# Side-chain substitutions in a minibinder against an Actinomycetota glyoxalase

The target was a glyoxalase from an Actinomycetota bacterium.

Target sequence: MPKSVHHVNLSVPEDGARAEGDWLIAMLGYVEVEGGPDIQAMLEPMGRRVWWFEADDGSQVHLSPNPDHLVVSAAHTAIRLDDDLDPCIGRLEAGGFETRTLAFDGERHVFVTDPAGNLWELVGP

Starting minibinder: DEKELKRLLRKAARKGGAEKLSKKDKKRLKRLAKKKLGDKAKEILSFINVDKDRAVIIYKDKKGKNQPNIVDIKD

All structures and outcomes described here were predicted by computation, and none was measured in the laboratory.

## Round 1: P68K and I70L

Together, P68K and I70L were predicted to destabilize the complex severely. In the binder's third strand, P68 had rested against target A19, D22, W23 and P115, while I70 lay against target D22 and I25 and hydrogen-bonded to D22 through its backbone. A long, charged lysine may suit this largely nonpolar patch poorly, but the variant could not be placed reliably, and the two effects could not be separated.

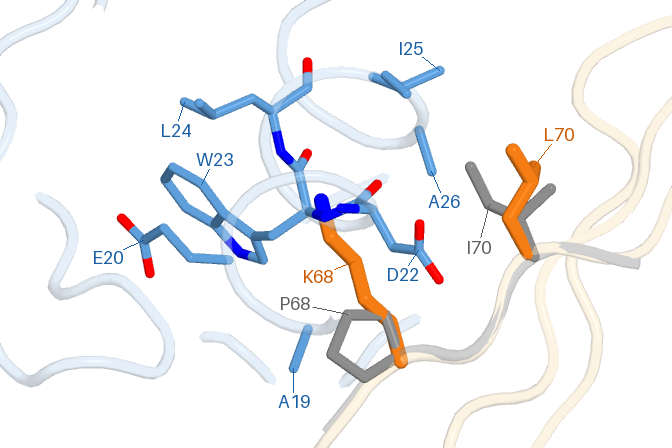
P68K and I70L laid onto the earlier pose near target D22, W23 and I25, with old side chains gray, new ones orange and target residues blue. The close-ups each come from a single predicted structure, whose polar contacts are dashed; the text follows the consensus of the predictions, so the two can differ.

## Round 2: S46T and I48V

The pair S46T and I48V came out behind the starting design in the prediction. Both lay in the binder's first strand, where S46 had hydrogen-bonded to the backbone of target A94 and I48 had leaned on that same residue. Branching beside the hydroxyl or shortening the isoleucine might have loosened this fit, although the new arrangement was uncertain.

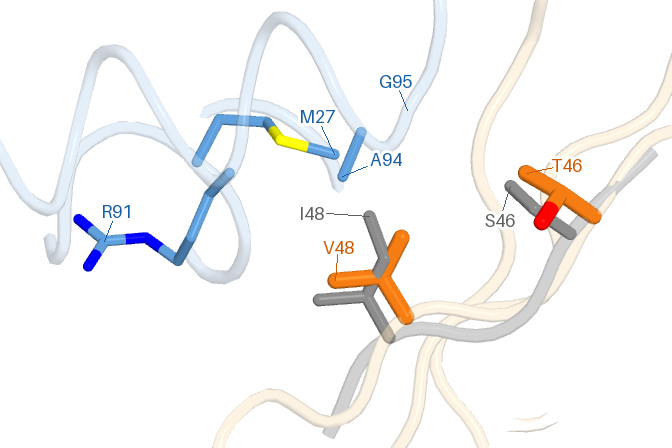
S46T and I48V near target M27, R91 and A94.

## Round 3: S46D and P68H

Combining S46D with P68H was predicted to be strongly deleterious, leaving no dependable model of the complex. Aspartate cannot donate a hydrogen bond to the target's A94 backbone as serine can, and histidine put a larger, polar ring where proline had met target W23. Either could have been responsible.

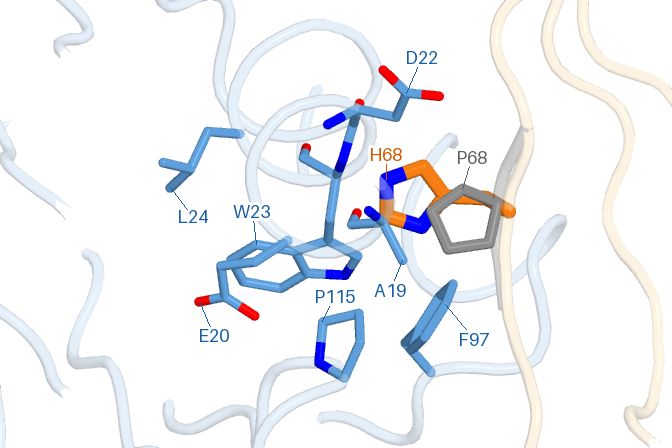
P68H laid onto the earlier pose near target A19, D22, W23 and P115.

## Round 4: N66P

N66P was predicted to destabilize the complex. The binder's third-strand asparagine had hydrogen-bonded to the backbone of target G95 and G96, where a helix gives way to a loop, and had lain against target F97. Proline cannot donate such bonds, a plausible cost in this design, though its own placement was unresolved.

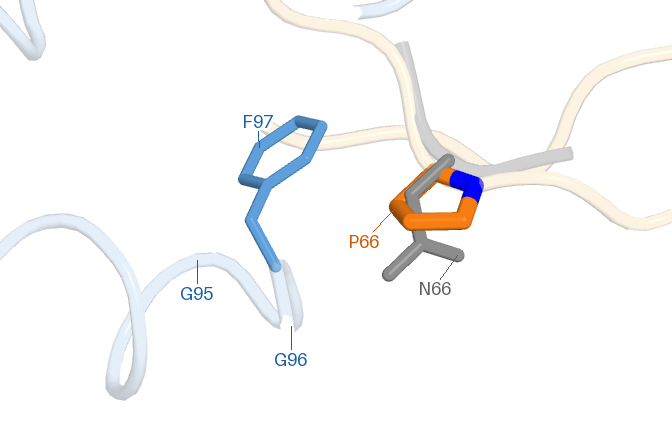
N66P beside target G95, G96 and F97.

## Round 5: N66S

With N66S, the binder fell far behind in the prediction, and its position on the target became uncertain. Serine can form hydrogen bonds, but may have been too short to reach the target's glycine backbone while also covering F97.

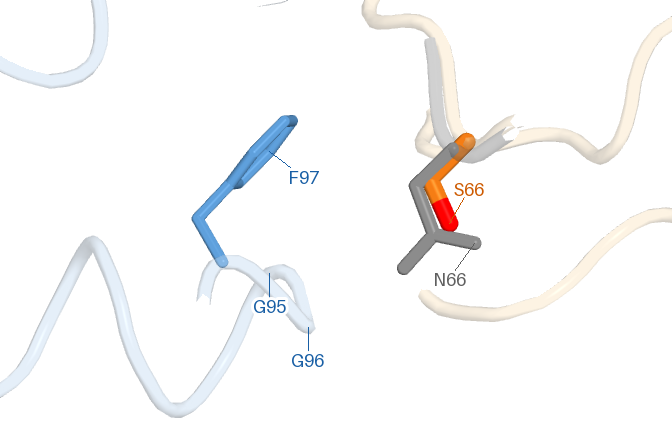
N66S near target G95, G96 and F97.

## Round 6: I70F

The substitution I70F was predicted to be deleterious. The binder's isoleucine had fitted against D22 and I25 on a target helix, and a broad, rigid ring may have been harder to seat there. No trustworthy pose was available to confirm this.

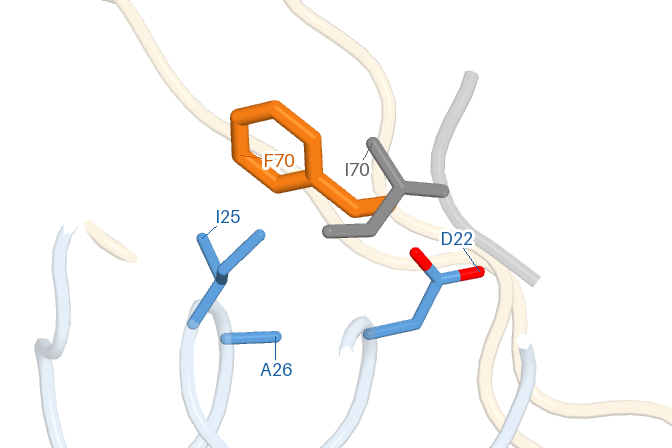
I70F beside target D22, I25 and A26.

## Round 7: I58L

A large predicted destabilization followed I58L, in the binder's second strand. Isoleucine had rested on target G95. Leucine is equally large but branches farther from the backbone, so shape may have mattered, although the model was too uncertain to show how.

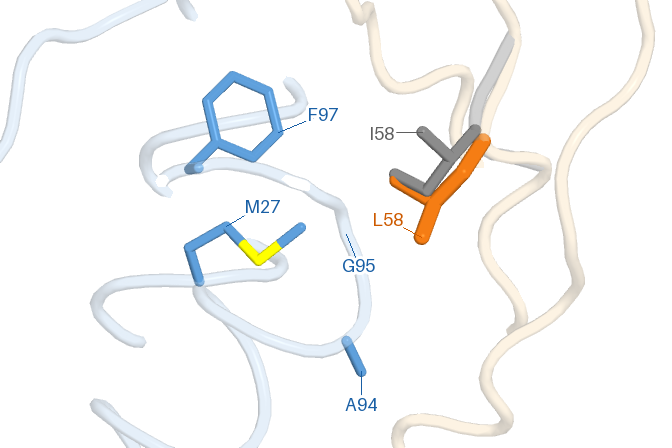
I58L near target M27, G95 and F97.

## Round 8: N66F

N66F came out far behind in the prediction and had no reliable placement. Phenylalanine might in principle stack on target F97, but it gave up the asparagine's hydrogen bonds and was perhaps too bulky to lie against target G95 and G96.

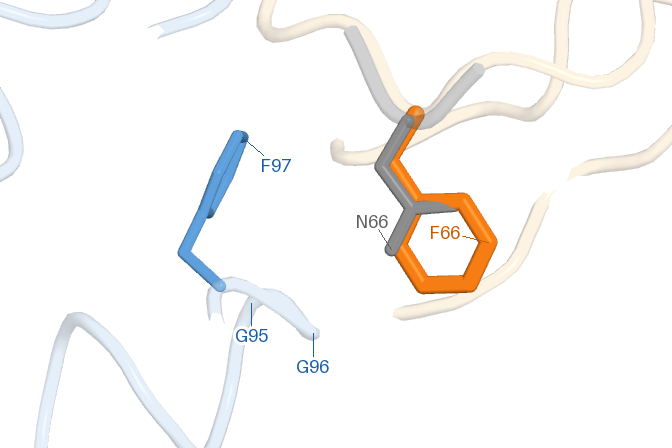
N66F facing target G95, G96 and F97.

## Round 9: V56A and N69K

V56A and N69K together were predicted to stabilize the complex, and this variant became the working design. In the binder's second strand, V56 had pressed on target A26, which alanine only grazed. In the third, N69 had brushed target D22, and lysine lightly touched both R18 and D22. Binder I48 also gained contact with target M27. The smaller residue may have let the sheet settle differently, or the positive charge may have complemented D22, but neither substitution was examined alone.

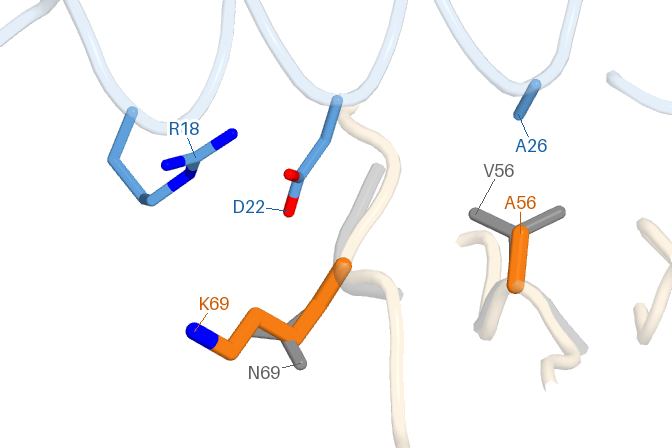
V56A and N69K with target R18, D22 and A26.

## Round 10: K69D and I70L

Against the new working design, K69D with I70L was predicted to be highly deleterious. Binder L70 kept the backbone hydrogen bond to target D22 and the contacts with D22 and I25, whereas D69 brought a negative charge close to that of D22. Repulsion was the likelier explanation, though a cost from leucine could not be excluded.

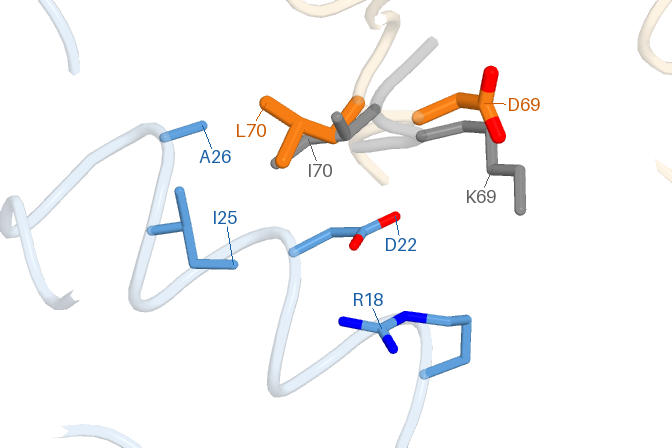
K69D and I70L near target R18, D22 and I25.

## Round 11: P68H

On its own, P68H was predicted to destabilize the complex greatly. The binder's proline had sat against target D22 and W23, and histidine yielded no convincing pose. A compact nonpolar ring probably matched this helical surface better than a larger, polar one.

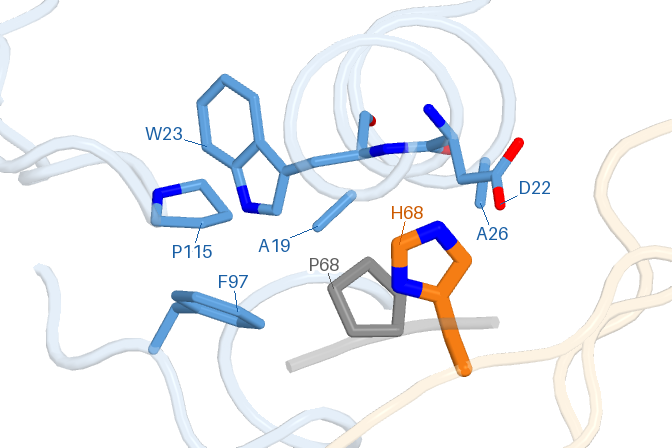
P68H near target A19, D22, W23 and P115.

## Round 12: N66Y

N66Y left the binder far behind the working design in the prediction, with its placement in doubt. Tyrosine's hydroxyl lies at the far end of a large ring, and presumably could not replace the asparagine's close hydrogen bonds to target G95 and G96.

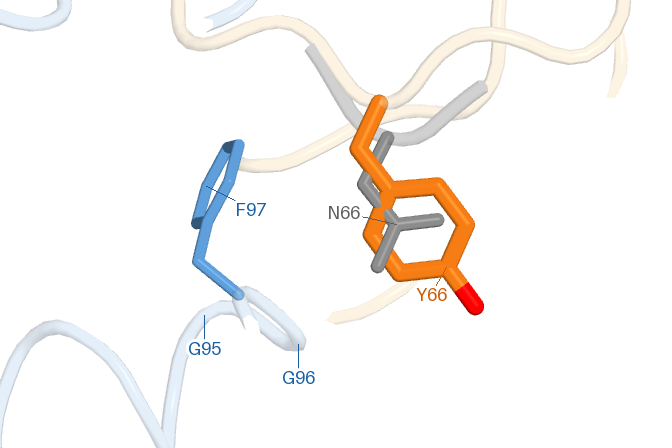
N66Y beside target G95, G96 and F97.

## Round 13: I58F

I58F was predicted to be strongly beneficial and was carried forward. Where the binder's isoleucine had met only target G95, phenylalanine reached M27, G95 and F97. Glycine's lack of a side chain probably left room for a flat ring to span these nonpolar neighbors, which leucine may have been unable to do.

The surrounding contacts shifted too. Binder I48 exchanged target A94 for R91, binder P68 regained target A19, and binder N66 lost its hydrogen bond to target G95.

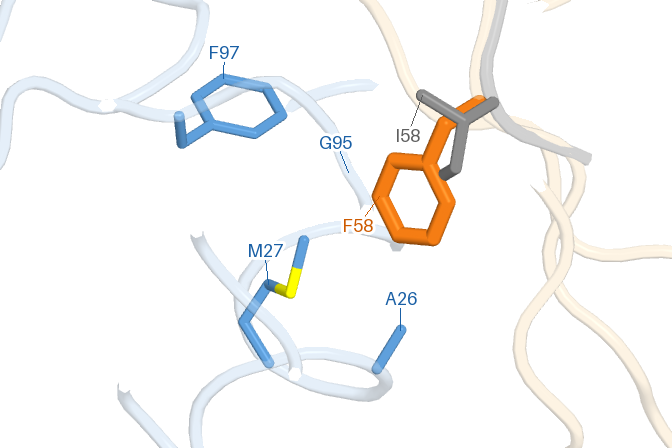
I58F among target A26, M27, G95 and F97.

## Round 14: N66P

Introduced into this background, N66P came out ahead in the prediction and joined the working design. Proline gave up the remaining hydrogen bond to target G96 but stayed against G96 and F97, while binder F58 gained contact with target A26.

The same substitution had been unfavorable in round 4, before V56A, N69K and I58F. With the bond to target G95 already gone and F58 supplying more packing, proline probably had less to lose, and its rigid ring could fit closely against the loop.

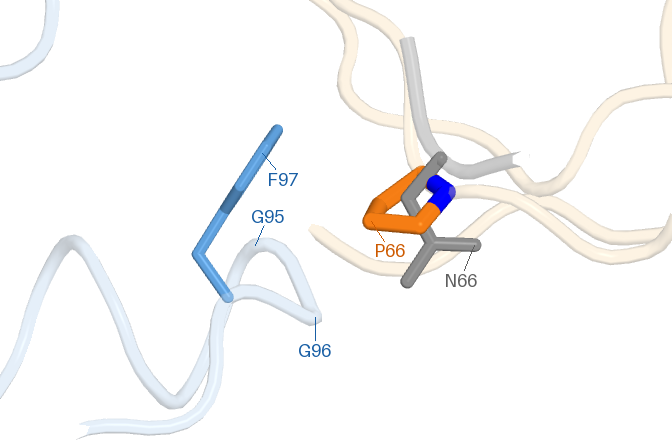
N66P against target G95, G96 and F97.

## Round 15: R54E and P66K

Jointly, R54E and P66K were predicted to destabilize the complex sharply, and no reliable pose emerged. R54, in the binder's second strand, had only skimmed target I25, whereas P66 had lain against target G96 and F97. Losing that compact ring to a flexible, charged chain may have been costly, but the charge reversal could also have contributed.

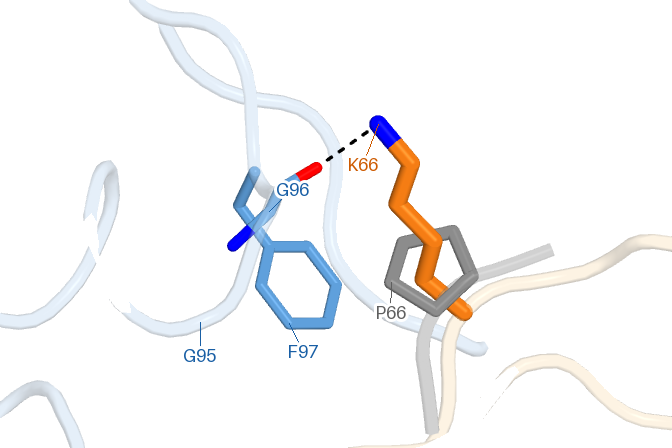
P66K near target G95, G96 and F97.

## Round 16: P68L

The prediction for P68L was strongly deleterious, with the binder's position unresolved. Leucine preserved the nonpolar character of the proline that had nestled among target A19, D22, W23 and P115. Alongside the lysine and histidine variants, this suggested that the site depended on proline's small size or backbone constraint.

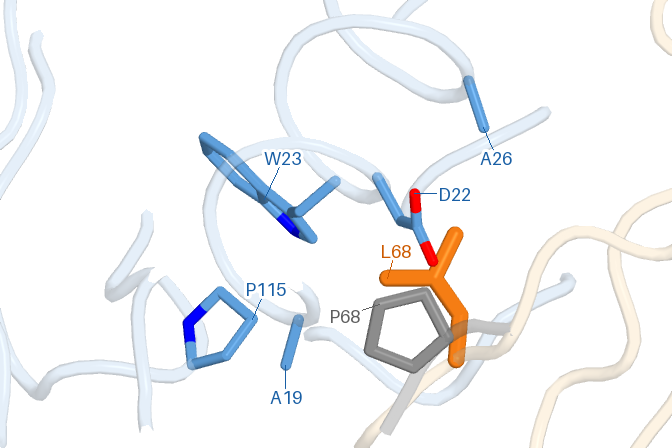
P68L near target A19, D22, W23 and P115.

## Round 17: P66Y

P66Y came out far behind in the prediction. Its contacts could not be established, but as with the earlier aromatic residues at this binder position, the ring was probably too large for the space against target G96 and F97.

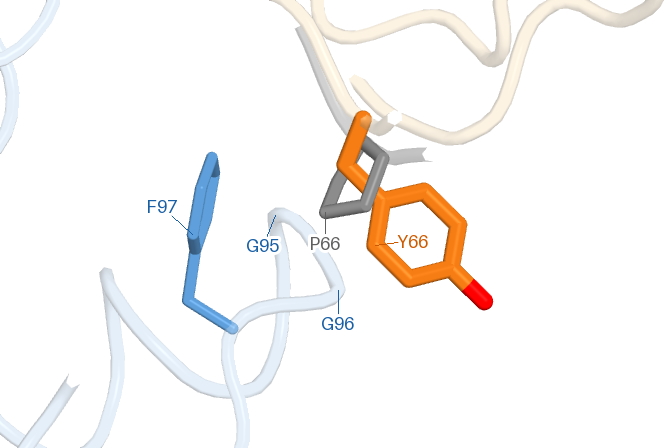
P66Y facing target G95, G96 and F97.

## Round 18: L45I

L45I, in the binder's first strand, was predicted to be essentially neutral and was not retained. Both side chains rested on target G95, suggesting tolerance of either shape. Binder S46 lost its packing against target A94, and binder F58 its contact with target A26, without an evident penalty.

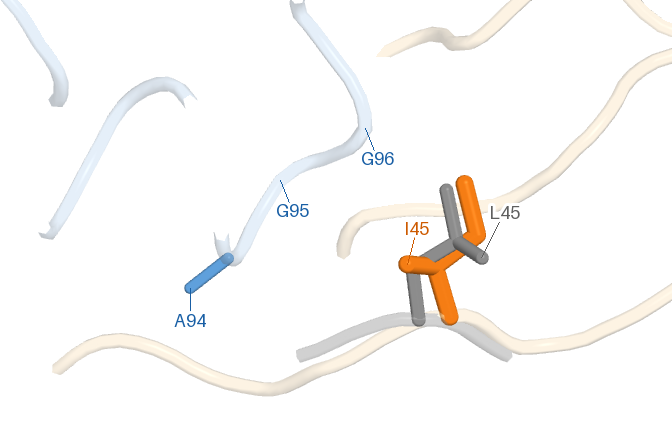
L45I beside target A94, G95 and G96.

## What the target favors in a binder

The best design carried V56A, I58F, N66P and N69K. It came out far ahead of the start in the prediction, with a confidently modelled interface.

Final minibinder: DEKELKRLLRKAARKGGAEKLSKKDKKRLKRLAKKKLGDKAKEILSFINVDKDRAAIFYKDKKGKPQPKIVDIKD

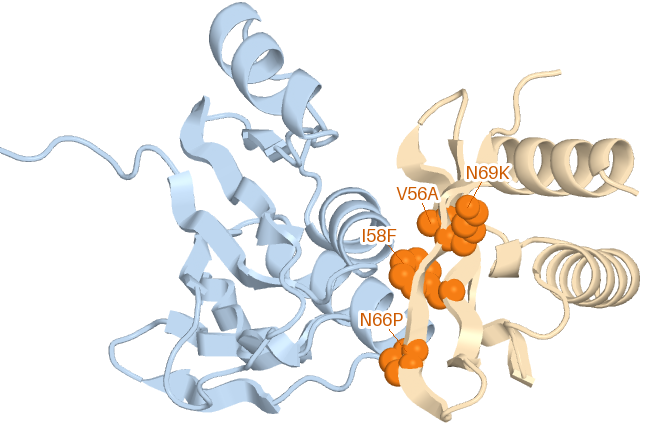
The whole final complex, with the target pale blue, the binder pale orange and side chains that differ from the start as orange spheres.

The predictions favored a sheet presenting mostly nonpolar side chains to the target's helices and adjoining loops. At its center, binder position 58 preferred an aromatic ring spanning target A26, M27, G95 and F97. Position 68 called for proline against target A19, D22, W23 and P115. Position 66 favored asparagine for its hydrogen bonds at first, and compact proline once the other substitutions were present.

Around these, binder S46 hydrogen-bonded to the backbone of target A94 and G95, as did the backbone of binder I70 to target D22. Aliphatic side chains completed the surface: L45 on target G95, I48 on M27 and R91, V50 on A26, and I70 on D22 and I25. Alanine at binder position 56 and lysine at 69 were favored as a pair.

The predictions argued against bulky residues or serine at binder position 66, replacement of P68, leucine at 58, phenylalanine at 70 and, less certainly, a negative charge at 69 beside target D22.